# Variants of a minibinder against a general stress protein domain

The target was the general stress protein FMN-binding split barrel domain-containing protein from Candidatus Bipolaricaulota.

Target sequence: MEEEAERKLWEIVEESEIVLLITESEGYPRMRPMTVVAYEEDGSIWFATSKSSRKVEEVARNPRASACFLNLEGGSHAQVFGEVEIVDDPELKKELWDEEWGEYWEGPTDPDYALLALRGTRAEYYLLDDDELWVVEFGD

Starting binder, the first reference: REFYIAEGSRDRVQREDGFTLVSFDLVDEDGRRYIGVLLWEDRDAPDQDPWVLTVVFDRDFNLVSFELERLPR

Backbone model:
Amino acid sequence: MEEEAERKLWEIVEESEIVLLITESEGYPRMRPMTVVAYEEDGSIWFATSKSSRKVEEVARNPRASACFLNLEGGSHAQVFGEVEIVDDPELKKELWDEEWGEYWEGPTDPDYALLALRGTRAEYYLLDDDELWVVEFGD
Amino acid sequence: REFYIAEGSRDRVQREDGFTLVSFDLVDEDGRRYIGVLLWEDRDAPDQDPWVLTVVFDRDFNLVSFELERLPR
Repeated sequence: MEEEAERKLWEIVEESEIVLLITESEGYPRMRPMTVVAYEEDGSIWFATSKSSRKVEEVARNPRASACFLNLEGGSHAQVFGEVEIVDDPELKKELWDEEWGEYWEGPTDPDYALLALRGTRAEYYLLDDDELWVVEFGD
Repeated sequence: REFYIAEGSRDRVQREDGFTLVSFDLVDEDGRRYIGVLLWEDRDAPDQDPWVLTVVFDRDFNLVSFELERLPR
């Protein structure tokens, strides 16, 4: 049961074509598309971003956030809720670095390259043509 | 530590400079809604009409609905 629900969630995450990070800004949601670097089965979603970006300032002020995982054909989608941690660990930044990011940063040691980890506590998803809400909760 | 790569999103999500996020309240007795609109151009197909994603959130920031379409110029 729980293993099947988690497997379905991660299938949506892996196949989603548009990923949004939703942050709180002065009492309202702000969103922007993001590239998901990786995820962990504990509910953590990893993003690469510029340290100088507004989203980093927003999560530094209020770490409450969510990620939406959307498919272009519609139907199945998911939202993972949690708090964002700004991760500046050089070993993790090197491990998760993708050579295709040379357009954005000079390398894994670029001071403007940062990792965000959304530490998910709860996920909700809907399957294609199904209005039933499915829930996955992640433990500490 | 095991990381899993999310391959589906890497090639399709494009960061949008200068994008204006529009949010406003739809206030009624049932609740508040927030509407966000993202507009971007596909860098690999600059001759195509831009993408528009419209997203609706409720007052607790739950995703309520979304719609993706090309916006004719």

All structures were predicted, and every binding outcome was inferred from them rather than measured.

## 1. Q14L and N62R

With Q14L and N62R, the binder came out ahead in the prediction and became the reference. In a binder loop, N62 had only grazed the target, whereas R62 lay against target F81 and formed a salt bridge with E124, despite the like charge of nearby R122. On the binder's first strand, L14 made fuller contact with target P33, and binder E16 gained a salt bridge to target K55. Charge pairing and nonpolar contact may both have helped.

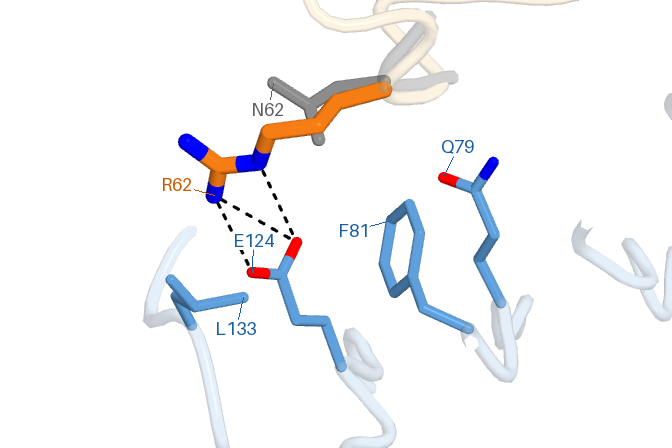
N62R beside target Q79, F81, E124 and L133, with the old side chain in gray, the new one in orange and target residues in blue. Dashes in these pictures mark polar contacts in a single prediction; only those that persist from model to model count as bonds in the text.

## 2. E2R and Y4L

E2R and Y4L lowered computed binding and were not kept. In the binder's N-terminal loop, L4 preserved the backbone hydrogen bond with target Y39 and the contacts with Y39 and E41, but lost tyrosine's hydrogen bond to E41. Position 2 hardly engaged the target with either charge, so the missing bond was a plausible, though unisolated, cause.

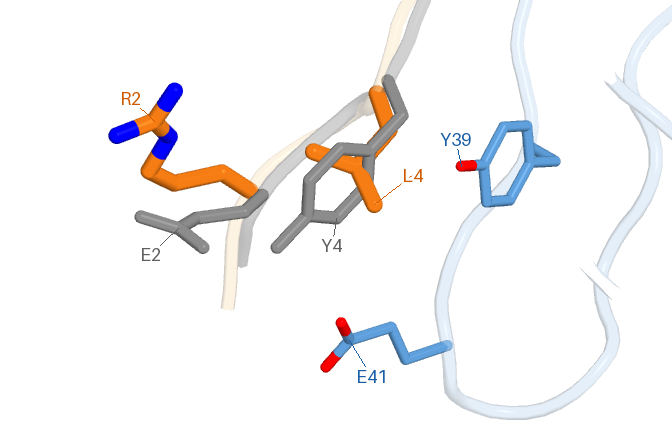
Y4L and E2R with target Y39 and E41.

## 3. L21Q and L68F

The variant carrying L21Q and L68F was predicted to bind about as well as the reference, which stayed in place. On the second strand, Q21 kept contact with target M31 and added a hydrogen bond to its backbone. On the fifth, F68 reached target I18, L70 and N71 as well as L72. These added contacts brought no evident net benefit.

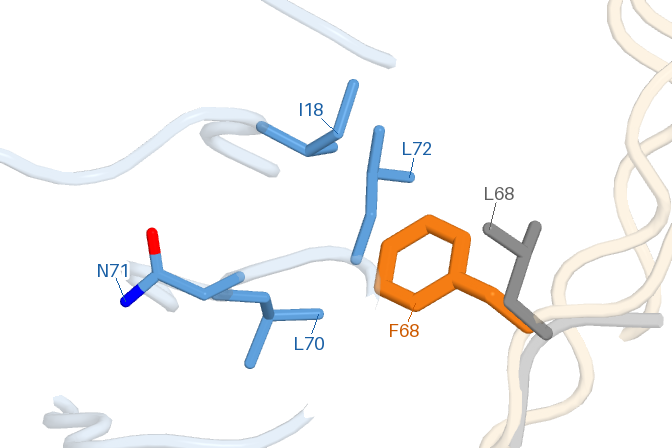
L68F with target I18, L70, N71 and L72.

## 4. L14S and L21N

L14S with L21N was expected to give a stronger binder, and both edits were carried forward. The binder settled differently on the target. S14 exchanged leucine's contact with target P33 for a hydrogen bond to R30, while N21 rested against target R30 and hydrogen-bonded to the M31 backbone. Binder E16, S23 and D25 also gained hydrogen bonds, although R1 and F3 lost contacts. Small polar residues may have suited this partly polar surface, but a bond to M31 had brought no net gain in variant 3.

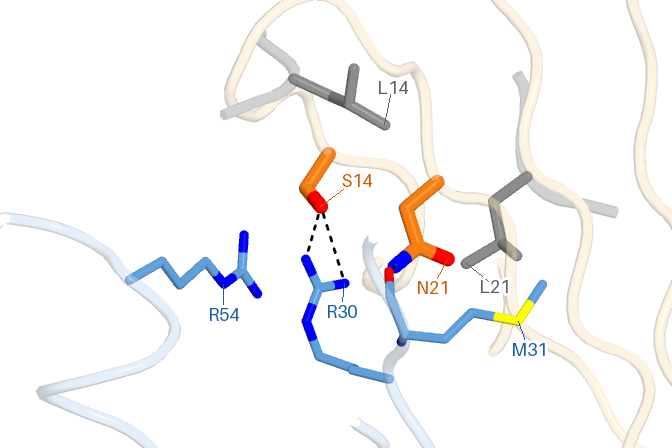
L14S and L21N with target R30, M31 and R54, the old binder superimposed on the new pose.

## 5. L38F and R62Y

After L38F and R62Y, computed binding fell sharply, and the reference was retained. Y62 still lay against target F81 and touched E124, but a neutral side chain could not maintain the salt bridge. On the third strand, F38 added target L20 to its contacts with M31 and P33. The binder moved, and its E16 lost the salt bridge to target K55. Lost charge pairing, added bulk or both could have been responsible.

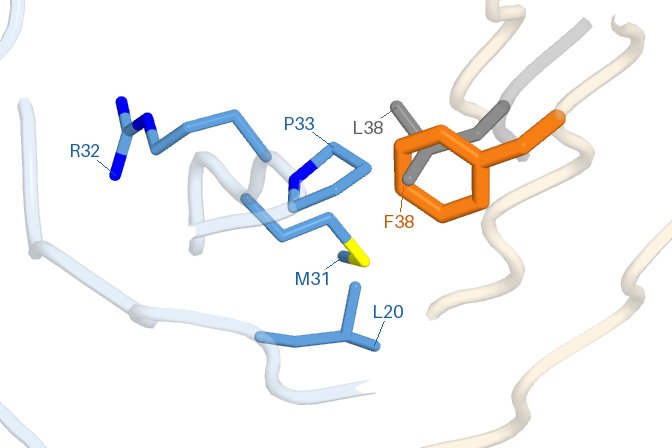
L38F with target L20, M31, R32 and P33.

## 6. V55I and F66S

The V55I and F66S variant was predicted to bind more weakly and was set aside. F66, on the fifth strand, had covered target L70 and H77, whereas serine only brushed L70. On the fourth strand, I55 reached target L20 in addition to M31 as the binder shifted. Removing the ring probably cost more than any benefit from isoleucine.

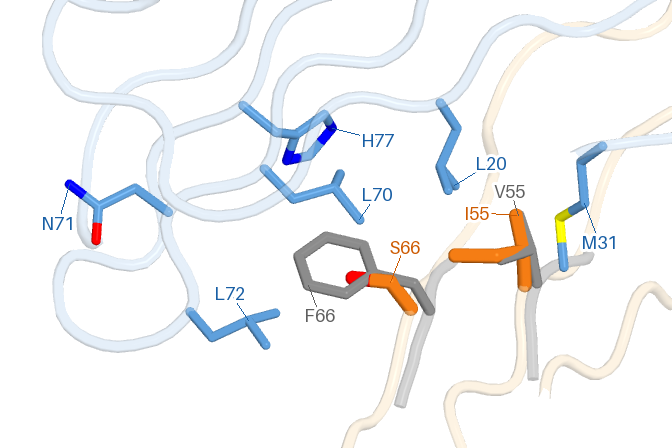
V55I and F66S with target L20, M31, L70, N71, L72 and H77.

## 7. F66W

F66W alone left computed binding essentially unchanged and was not adopted. With the binder repositioned, tryptophan contacted target L70 and L72 in place of L70 and H77. This patch appeared to accept a larger aromatic ring without rewarding it.

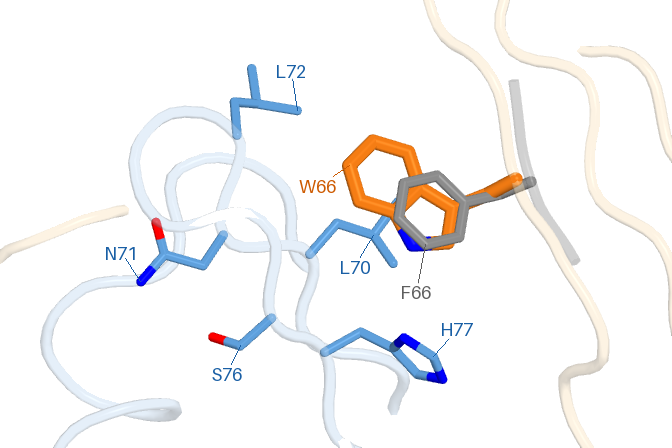
F66W with target L70, N71, L72, S76 and H77.

## 8. S14F and F61G

Together, S14F and F61G came out behind in the prediction and were dropped. In the binder loop, G61 kept the backbone hydrogen bond to target Q79 but had no side chain to cover E24, Y28 and P29. F14 gave up the hydrogen bond to target R30 for contacts with M34 and T35, and the binder moved. Either loss could have accounted for the decline.

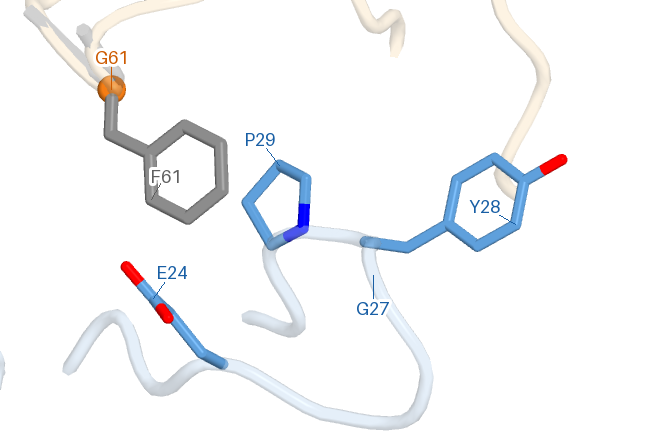
F61G with target E24, G27, Y28 and P29.

## 9. F24I and L63F

F24I combined with L63F was expected to make a weaker binder, so neither was kept. In the loop, F63 retained leucine's interactions with target C68, H77 and Q79 and added L70. On the second strand, I24 lost a marginal contact with target Y28. As the binder shifted, its F66 left target H77 and its D25 lost the hydrogen bond to target Y28, suggesting that the cost arose indirectly.

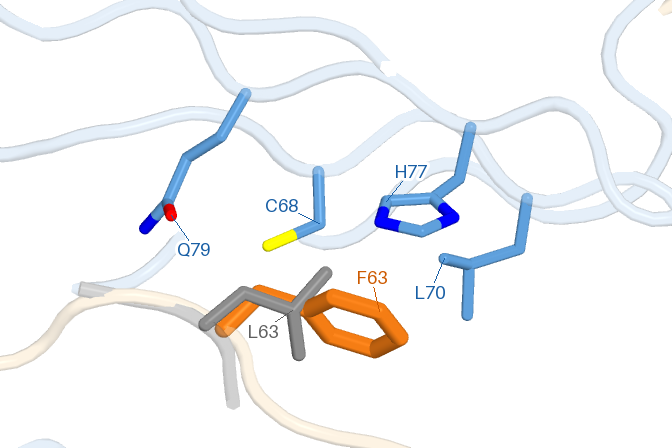
L63F with target C68, L70, H77 and Q79.

## 10. R12P

R12P came out about level in the prediction, and the reference stood. R12, on the first strand, had leaned against target Y28, whereas proline made no consistent contact. The binder moved and its F61 also parted from Y28. The arginine's contact therefore seemed dispensable.

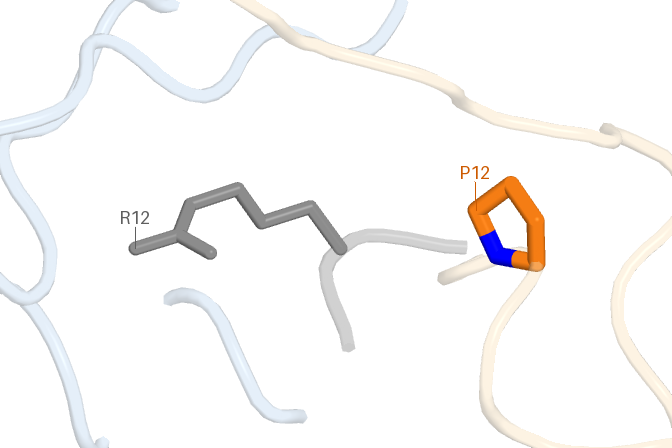
R12P, with the old binder superimposed on the new pose and no target residue near enough to be drawn.

## 11. S14F and F61Q

With S14F and F61Q, computed binding went down, and the edits were discarded. In an altered pose, Q61 held on to target P29 and the backbone bond to Q79 but lost E24 and Y28. F14 only skimmed target P33 and T35, with no bond to R30. Because variant 8 also contained S14F, neither result established the importance of the F61 ring on its own.

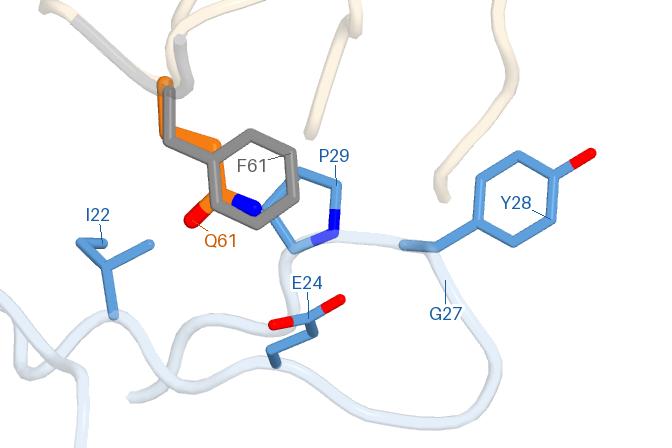
F61Q with target I22, E24, G27, Y28 and P29.

## 12. R12I and Y34V

The binder bearing R12I and Y34V was predicted to bind more weakly and did not replace the reference. I12 kept contact with target Y28 and added R30. On the third strand, Y34 had spanned target Y28 and P29, but valine reached only P29. Since position 12 had tolerated proline, the smaller residue at 34 was the likelier cause.

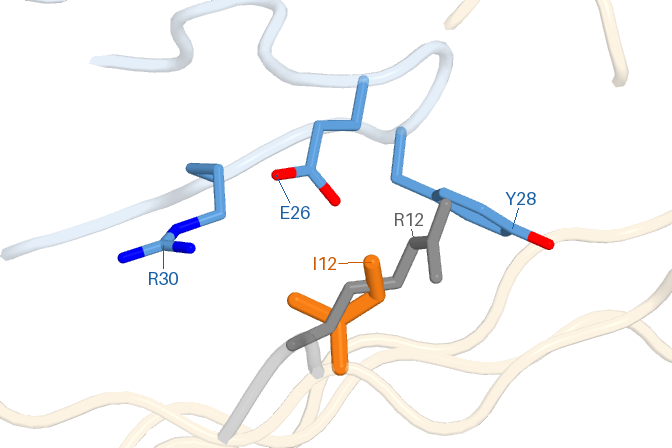
R12I with target E26, Y28 and R30.

## 13. Y34L

On its own, Y34L fell behind the reference in the prediction and was not retained. Like valine, leucine touched target P29 but not Y28, and here the binder also shifted. This single edit supported the inference that, in this reference, a broad aromatic side chain covered the target's tyrosine and proline better than an aliphatic one.

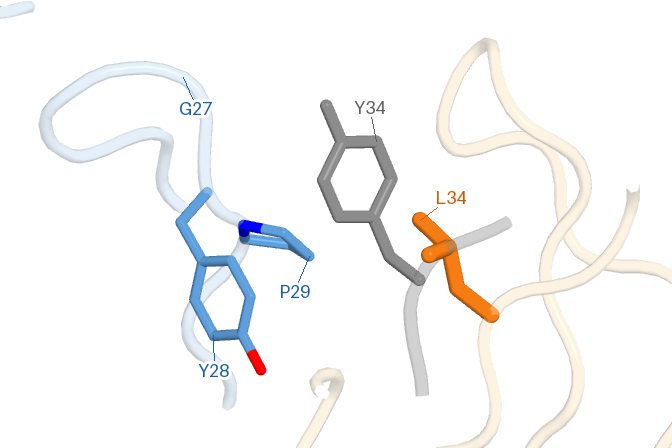
Y34L with target G27, Y28 and P29.

## 14. E16F and F66L

E16F and F66L reduced predicted binding, leaving the reference unchanged. On the first strand, E16 had formed salt bridges with target R32 and K55, contacted R54 and hydrogen-bonded to the K55 backbone. In the shifted complex, F16 lay against target I18 and P33 instead. L66 kept target L70 but lost H77. Both the missing negative charge and the missing ring at 66 could have contributed.

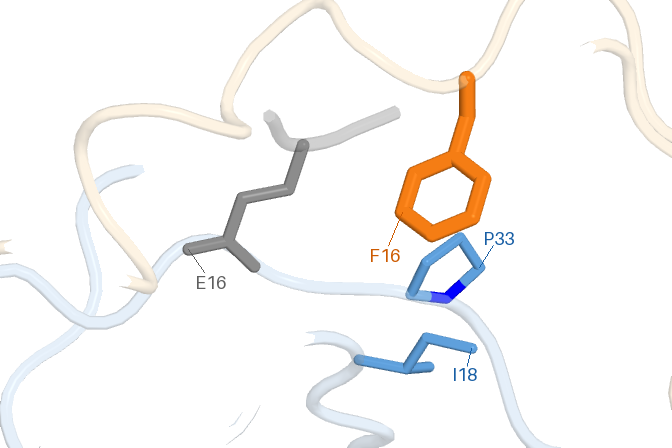
E16F with target I18 and P33, the old binder superimposed on the new pose.

## 15. F57E

The F57E variant was predicted to bind more tightly and became the reference. On the fourth strand, glutamate touched the same target residues as phenylalanine had, namely I22, P29 and M31. These nonpolar contacts did not explain why a charged residue was favored. The binder did reseat, however: its I35 took over from Y34 against target Y28 and P29, and its S14 gained packing against target R30. The benefit may have come from this rearrangement.

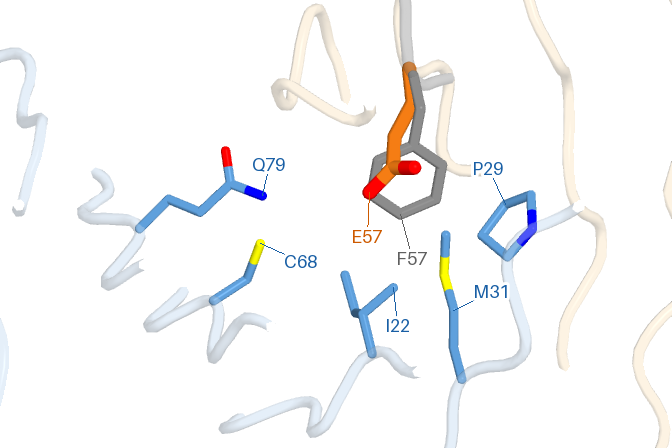
F57E with target I22, P29, M31, C68 and Q79.

## 16. F66W and L68F

Adding F66W and L68F made little difference to computed binding, and neither was carried forward. W66 kept target L70 and H77, reached N71, L72 and G75, and hydrogen-bonded to H77. F68 added target I18, while binder E57 lost target M31. As in variants 3 and 7, larger rings on the fifth strand brought no apparent advantage.

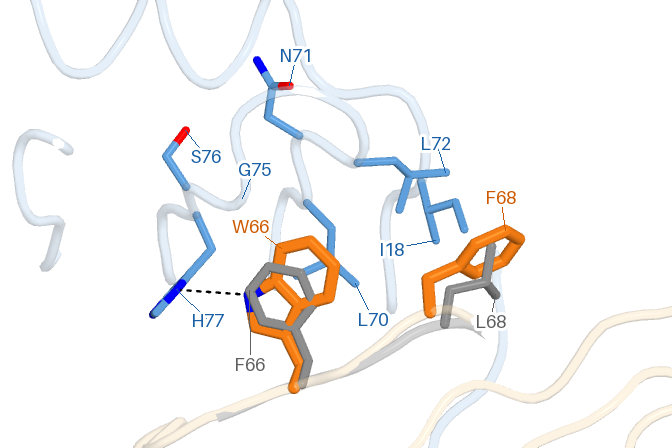
F66W and L68F with target I18, L70, N71, L72, G75, S76 and H77.

## 17. S14Q and F66W

S14Q with F66W was expected to bind about as well as the reference, which was kept. Like serine, Q14 lay against target R30 and hydrogen-bonded to it, and W66 repeated the contacts seen in variant 16. Glutamine, the starting residue at 14, thus appeared able to do serine's job in this arrangement.

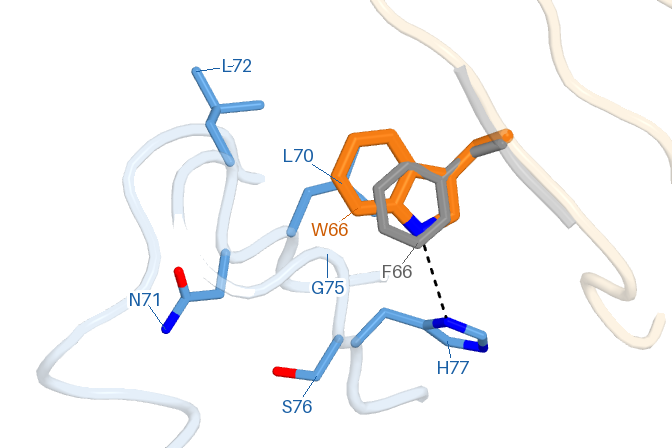
F66W with target L70, N71, L72, G75, S76 and H77.

## Final design and what the predictions favored

Variant 15 was the best design overall and came out far ahead of the start in the prediction. It carried Q14S (by way of leucine), L21N, F57E and N62R.

Final sequence: REFYIAEGSRDRVSREDGFTNVSFDLVDEDGRRYIGVLLWEDRDAPDQDPWVLTVVEDRDFRLVSFELERLPR

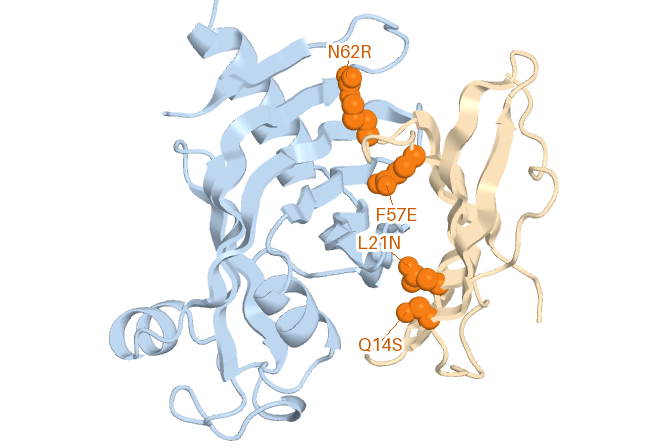
The final complex, with the target in pale blue, the binder in pale orange and side chains that differ from the start as orange spheres.

The predictions favored a binder that covered the target's nonpolar strand surface. Binder F19, V37, L39, L53 and V55 lay over target L20, M31 and P33, while binder L63, F66 and L68 covered target C68, L70, L72 and H77. An aromatic residue appeared preferable at 66, with phenylalanine sufficient. Target Y28 and P29 were met by binder F61 and by Y34 or, after reseating, I35. The backbones of binder F61 and L63 hydrogen-bonded to target Q79.

Around this surface, the favored designs matched charges and supplied hydrogen bonds. They had an acidic residue at 16 for target R32 and K55, arginine at 62 for target E124 and F81, and polar residues at 14 and 21 for target R30 and the M31 backbone. Most of these preferences were inferred from paired edits. The preference for glutamate over phenylalanine at 57 was isolated, although its cause remained uncertain.

The predictions disfavored shrinking Y34 while it faced the target, as well as variants that removed the charge at 16 or 62, put phenylalanine at 14, removed the ring at 61 or 66, or enlarged 38 or 63. Extra bulk at 66 and 68 could widen contact but did not raise computed binding.